The target is small ribosomal subunit protein bS6 from Sediminispirochaeta: MRTYELTTIFKMSDEEFSKGKEFVSAELEKAGATIKSQEDKGIREFAYPIKKEKRGRYLYLETELNPAKVIDLERAFLLSDSVLKFLFVKKES

The starting binder is a nanobody (VHH): QVQLVESGGGSVQPGGSLRLSCVVSGYTSSVRYIGWFRQVPGKGLEWVSGINLSLGSTYYADSVKGRFTISQDNAKNTVYLQMNSLKPEDTAMYYCAADPFMTRDADGFDYWGKGTQVTVSS

The two are predicted to dock like this:
């Protein structure tokens, strides 16, 4: 098990953000991950529109999971219509 | 400034192989994911493959899975796309693109190369 920082970026509407957050949580649970913390970083503007969105809603998570499961999560998020962008980074201690 | 230069395109018969290169200069925290896209004239960009430069994980569109392999050589600041078992429908202009975050949406990439042509015909 290792700790990762995960940034996820969603469409701004409350409905799309809630749907995206539920999707991310469900995928993390399927991978056996523990969500250590999460923080709604709010709305930030993009340099140019993504899927006609000028802004995105950022959710930052600290999660503990088996490194072998990270690739499965990245694939699920990458192919999802609910997640605009994301990145896993190893948290150094 | 981040710059991406593709090379390795050309003409090949069906079933053949090509290896595309994407040389990246100006590596910064803004370049953590490289994606390959392709475009047939008159159509939109299609995501082909991607690599997370920090974790080394790789991803493929279903249309190329099992035939294409993306890899990196950090010593040369280069990302490769090995294309095997090429089909006429793989004919396109191929672009590499870079971004700090992972996405398969072409509009989401900050940096783009100029492209390299791949033609698969008898």
């Amino acid at each position: 098990m290792r700790t990762y920082e995960l940034t996820t970026i969603f469409k701004m509407s409350d409905e799309e953000f809630s749907k995206g957050k539920e999707f991310v949580s469900a995928e993390l649970e399927k991978a056996g991950a523990t969500i250590k913390s999460q923080e709604d970083k709010g709305i930030r503007e993009f340099a140019y529109p993504i899927k006609k969105e000028k802004r995105g809603r950022y959710l930052y998570l600290e999660t503990e999971l088996n490194p072998a499961k990270v690739i499965d999560l990245e694939r699920a998020f990458l192919l999802s219509d609910s997640v605009l962008k994301f990145l896993f980074v190893k948290k150094e201690s | 400034q981040v710059q991406l230069v593709e090379s390795g395109g050309g003409s090949v018969q069906p079933g053949g192989s090509l290896r595309l290169s994407c040389v990246v200069s100006g590596y910064t925290s803004s370049v953590r994911y490289i994606g390959w896209f392709r475009q047939v004239p008159g159509k939109g960009l299609e995501w082909v493959s991607g690599i997370n430069l920090s974790l080394g994980s790789t991803y493929y569109a279903d249309s190329v899975k099992g035939r294409f392999t993306i890899s990196q050589d950090n010593a040369k600041n280069t990302v490769y796309l090995q294309m095997n078992s090429l089909k006429p429908e793989d004919t396109a202009m191929y672009y590499c693109a870079a971004d700090p975050f992972m996405t398969r949406d072409a509009d989401g990439f900050d940096y783009w190369g100029k492209g390299t042509q791949v033609t698969v015909s008898s």

The site on the target combines a helical face (I71, E74, R75, L78, L79) with neighboring strands (T7, I9 and L84 through F88), bordered by loop residues such as F46, Y48 and D81. Numbering is sequential along each chain, with no antibody scheme. All structures here are modeled, and every verdict on binding is a computed prediction rather than a measurement. Each mutant is compared with the parent sequence, meaning the best design up to that point.

The first mutant combines Y33M in CDR1 with F101E in CDR3. Nanobody Y33 only grazes target L78, while F101 rests against target T7, I9, K85, F86 and L87. The predicted effect is strongly negative, and no reliable binding pose emerges. Putting a carboxylate on that largely nonpolar strand surface is the likely problem, though the methionine may contribute.

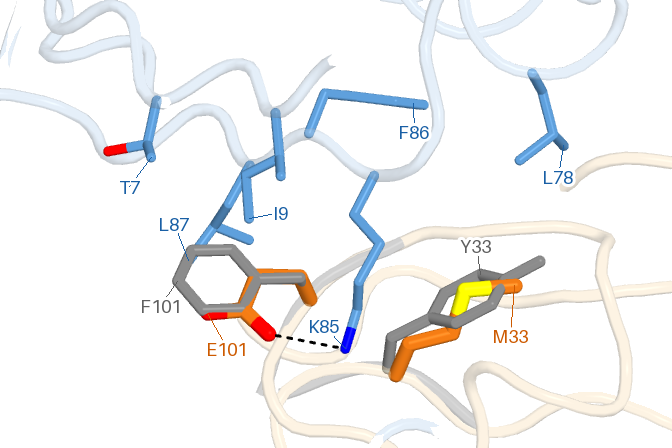
F101E and Y33M near target I9, L78, F86 and L87, with old side chains in gray, new ones in orange and target residues in blue. These views use one predicted model apiece and draw its polar contacts as dashes; the text goes by what most predictions agree on, which may be fewer bonds.

Next come P100R and D110F, both in CDR3, where the old residues lightly brush target L87 and Y48, respectively. Predicted affinity is essentially unchanged. The arginine is as peripheral as the proline was, and the phenylalanine lies against target A47 and Y48. This added packing at the rim brings the pair no net benefit.

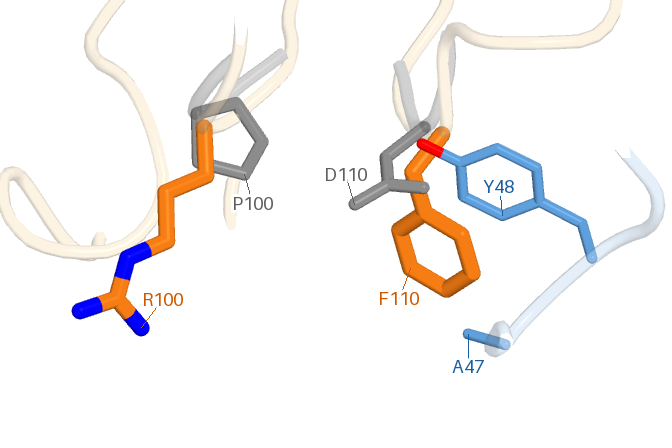
D110F and P100R, with target A47 and Y48.

Another mutant pairs R32Y with G108L. In CDR1, R32 leans on target L87, and in CDR3, G108 hydrogen-bonds to target K85 through its backbone. The score comes out about level with the parent's. Tyrosine takes over the L87 contact, while leucine keeps the backbone bond and reaches target F46, I50, L84 and K85. There is evidently room for a side chain at 108, but the greasy filling does not lift this mutant.

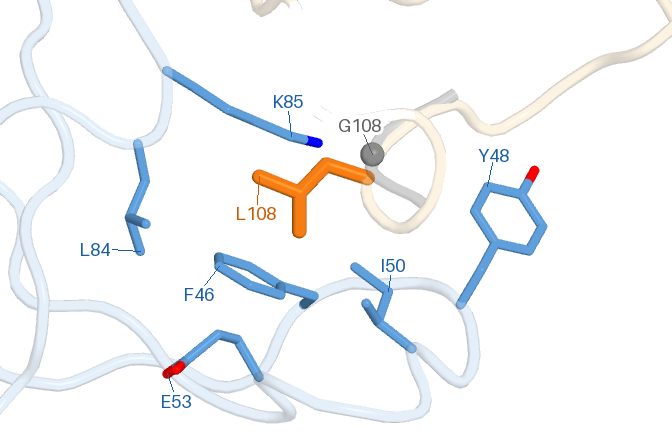
G108L among target F46, I50, L84 and K85.

N52R and D110S then go in together. N52, in CDR2, hydrogen-bonds to target E74, and D110 has its faint contact with target Y48. Predicted affinity rises, and this mutant becomes the parent sequence. The arginine forms a salt bridge with E74, lies against target L87 and hydrogen-bonds to the backbone of target F88, while the serine settles against Y48. A side chain long enough to span helix and strand may help, but so may exchanging the aspartate for a small neutral residue, and the credit cannot be divided.

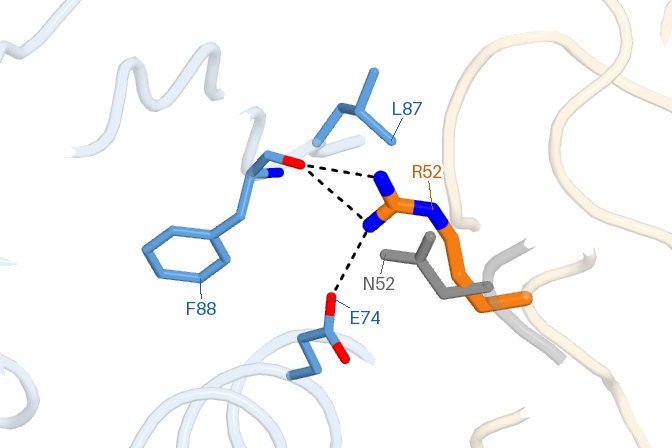
N52R beside target E74, L87 and F88.

The following mutant carries Y33F and G108E, replacing the tyrosine that skims target L78 and the glycine whose backbone binds target K85. It is superior by the score, so both replacements are carried forward. Phenylalanine, lacking the polar hydroxyl, now packs against L78. Glutamate preserves the backbone bond, contacts target L84 and K85, and adds a salt bridge to that lysine, although nanobody D107 loses touch with target K54. Charge pairing could explain why glutamate does what leucine did not, but the closer fit at 33 is also a candidate.

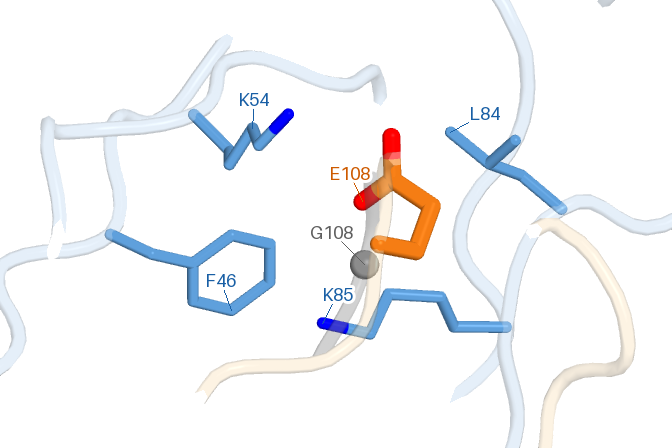
G108E with target F46, K54, L84 and K85.

S110L is tested alone, at the serine lying against target Y48. The predicted effect is neutral, and serine stays. Leucine touches the same tyrosine and gains no other partner, which suggests that this edge position has little use for extra hydrophobic bulk.

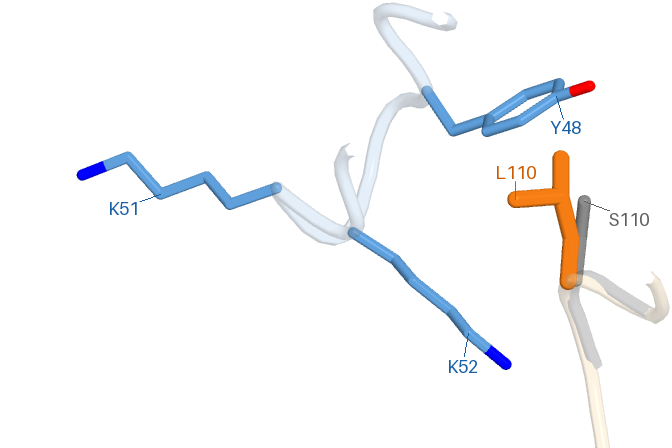
S110L near target Y48, K51 and K52.

S57G removes a CDR2 side chain that packs against target I71. Predicted affinity holds roughly steady, and the parent sequence is retained. Glycine makes no consistent contact, and nanobody S110 also slips off target Y48. Neither contact appears to be worth much in this background.

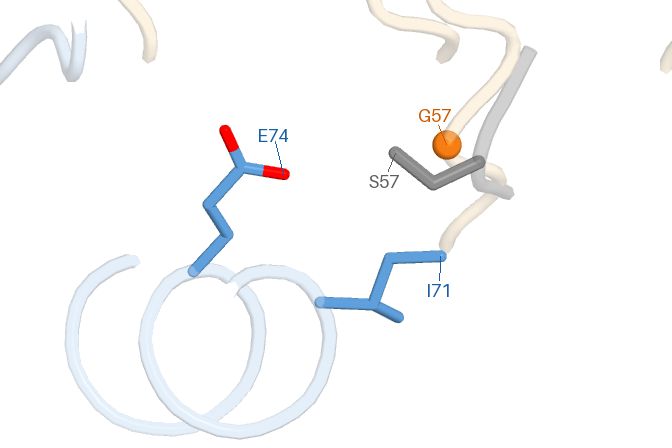
S57G beside target I71 and E74.

Y59H and T103D make up the next mutant. Y59, in CDR2, lies across target E74, R75 and L78 and hydrogen-bonds to E74. T103, in CDR3, touches target K85 and hydrogen-bonds to the backbone of target L84. The pair is predicted to destabilize the complex severely.

Histidine reproduces the tyrosine's contacts, whereas aspartate stays against K85 but loses the backbone bond. Nanobody F33 and W47 both leave L78 as M102 picks it up, and the R52 salt bridge to E74 disappears. Suspicion falls on the aspartate, since a deprotonated carboxylate cannot donate a hydrogen bond as threonine's hydroxyl can.

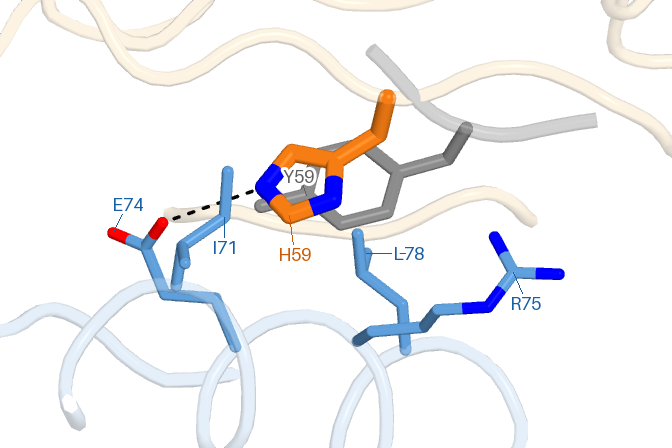
Y59H, from the double mutant, with target I71, E74, R75 and L78.

Now Y59H is made by itself, replacing the same tyrosine over target E74, R75 and L78 while T103 stays in place. The predicted effect is positive, and histidine joins the parent sequence. It retains those contacts, including the hydrogen bond to E74, and adds target I71, so the smaller ring may sit better on the helix.

Nanobody M102 gains target L78, but W47 loses it, E108 loses target L84, and K65 approaches the like charge of target R75. The R52 salt bridge goes too, so it is apparently dispensable. This mutant also points to T103D as the cause of the preceding drop, at least alongside histidine.

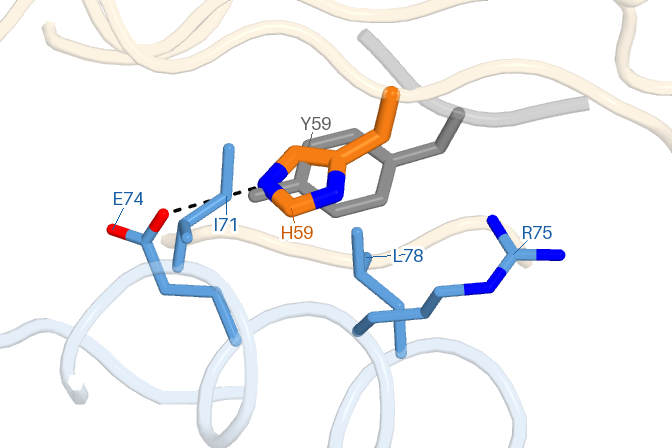
Y59H as a single replacement, with target I71, E74, R75 and L78.

R52V is combined with S110W. At this stage R52 contacts target L87 and the backbone of target F88, and S110 rests on target Y48. The score hardly moves, and neither replacement is kept. Valine scarcely reaches target E74 and L87, while tryptophan spreads over target F46, Y48 and P49. Elsewhere, nanobody W47, L55 and D107 pick up target L78, F88 and K54, respectively. These gains may offset the missing arginine, or position 52 may simply be tolerant.

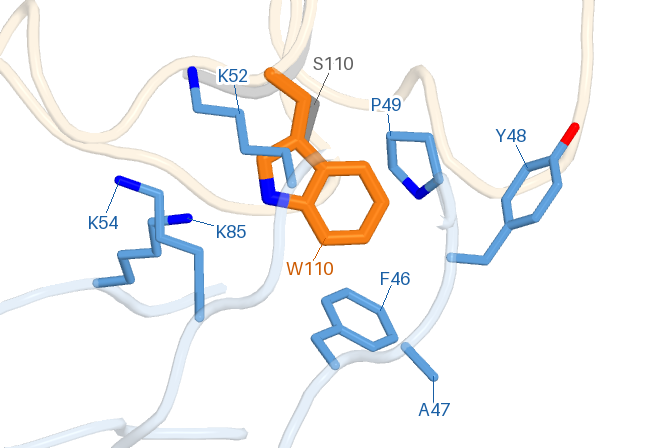
S110W with target F46, Y48, P49 and surrounding residues.

F101N and E108P come next. They replace the aromatic ring on the target's strands and the glutamate that holds target K85 by both backbone and side chain. Predicted affinity falls steeply, with no trustworthy pose to inspect. Either could be responsible: asparagine offers far less nonpolar surface than phenylalanine, and proline has neither a negative charge nor a backbone NH.

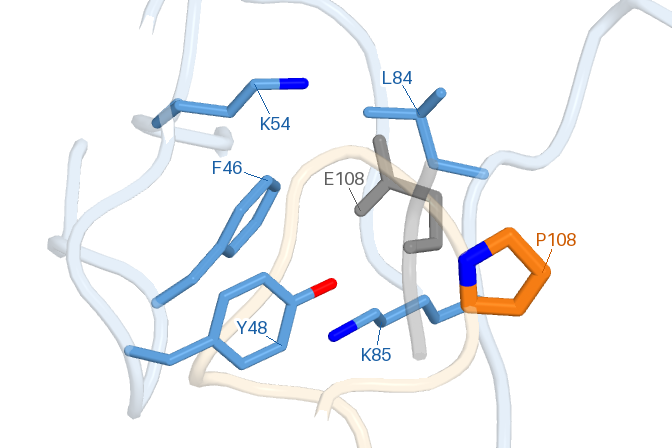
E108P overlaid on the parent's pose, near target F46, L84 and K85.

P100I changes only the CDR3 proline that just brushes target L87. There is no appreciable predicted effect, so proline remains. Isoleucine makes the same marginal contact, suggesting that this side chain contributes little even though its neighbor F101 is so closely engaged.

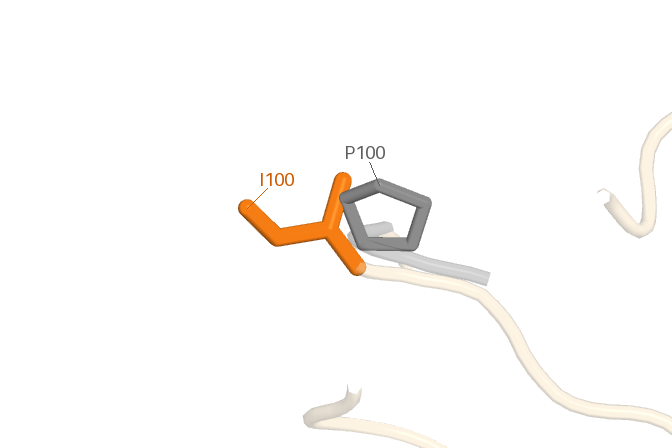
P100I, with no target residue close enough to be drawn.

The next mutant has M102E and E108W. M102 packs against target E74, L78 and F86 and forms a backbone-to-backbone hydrogen bond with F86, while E108 pairs with target K85. It is far inferior by the score, and the model finds no convincing placement. Glutamate at 102 would bring a negative charge to nonpolar residues and the acidic E74. Tryptophan at 108 would forfeit the salt bridge and might crowd the loop. Both explanations are plausible.

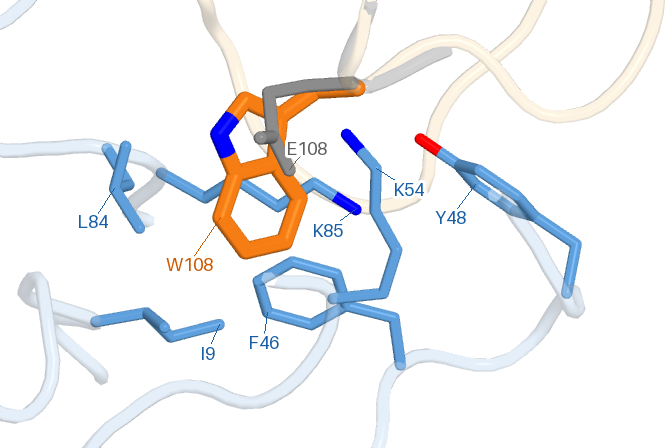
E108W overlaid on the parent's pose, near target F46, Y48, L84 and K85.

S57A is paired with P100K. In the current parent, S57 touches target I71 and hydrogen-bonds to target E74, and P100 remains at the fringe of target L87. Predicted affinity falls. Alanine loses the I71 contact and the hydrogen bond, lysine barely meets L87, and nanobody R52 regains its salt bridge with E74. The serine hydroxyl may matter more now that it bonds to E74. However, glycine at 57 and arginine at 100 were each tolerated in earlier backgrounds, so the contacts leave the cause unsettled.

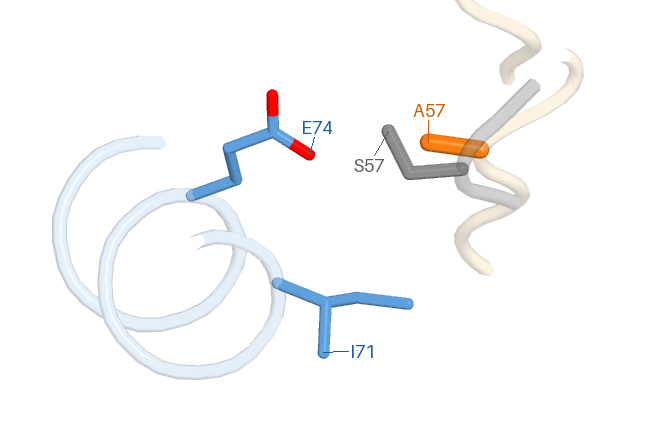
S57A next to target I71 and E74.

R52Y and F101N replace the arginine reaching target L87 and F88 and the phenylalanine covering target T7, I9 and K85 through L87. This combination is predicted to destabilize the complex greatly and yields no dependable pose. Tyrosine at 52 could be partly to blame, but every mutant with a polar replacement at 101 has fared this way, which makes the lost ring the stronger suspect.

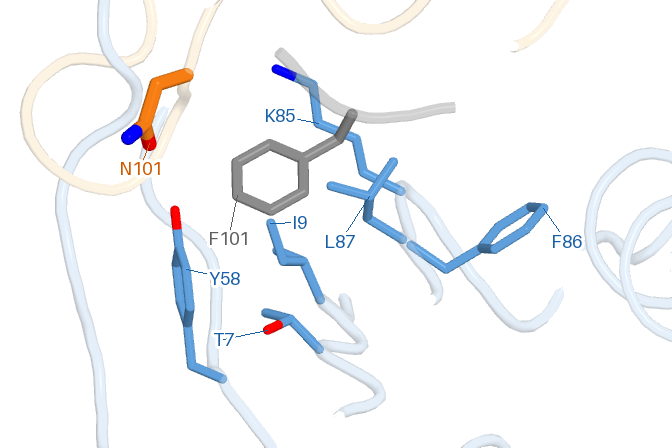
F101N overlaid on the parent's pose, with target T7, I9, K85, F86 and L87.

M102T alone shortens the side chain lying among target E74, L78 and F86. The predicted effect is large and negative. Threonine keeps both the backbone bond and the packing with F86, but it no longer reaches E74 or L78, and nanobody H59 loses its hydrogen bond to E74. Backbone pairing is apparently not enough. Methionine's long, flexible, nonpolar side chain probably fills the space between the target's strand and helix in a way that a short, branched one cannot.

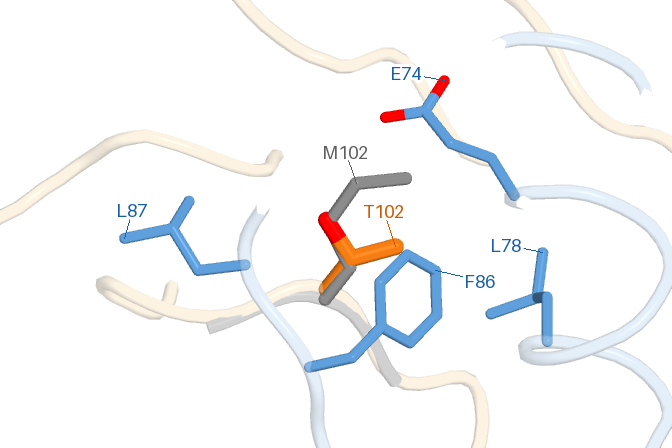
M102T with target E74, L78, F86 and L87.

The best design overall carries Y33F, N52R, Y59H, G108E and D110S. It has a confidently modeled interface and is far superior to the start by the score. Its sequence is: QVQLVESGGGSVQPGGSLRLSCVVSGYTSSVRFIGWFRQVPGKGLEWVSGIRLSLGSTHYADSVKGRFTISQDNAKNTVYLQMNSLKPEDTAMYYCAADPFMTRDADEFSYWGKGTQVTVSS

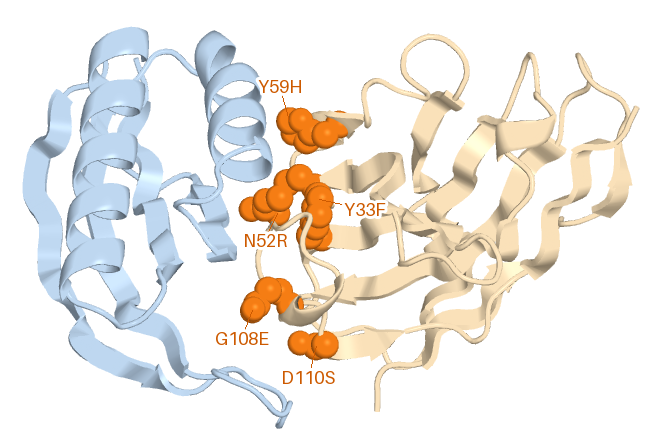
The final complex, with the target in pale blue, the nanobody in pale orange and the side chains that differ from the start as orange spheres.

For this target, the predictions favor a CDR3 that pairs with the strand backbone and covers the nonpolar surface beside it. That means an aromatic ring at nanobody position 101 over target I9 and L87, a long hydrophobic side chain at 102 between target L78 and F86, and a hydroxyl at 103 for the backbone of target L84. The evidence is most direct for 102, since 101 was only ever changed along with another position.

Around that core, the best model meets target K85 with acidic side chains at nanobody 99 and 108, and the target's helix with phenylalanine at 33, serine at 57 and histidine at 59. Of these, only the histidine's predicted benefit is isolated. Arginine at 52 fits but does not look essential, and extra hydrophobic bulk at 100 or 110 brings no evident gain. The predictions argue most strongly against polar or acidic residues at 101, a short or acidic residue at 102, and aspartate at 103.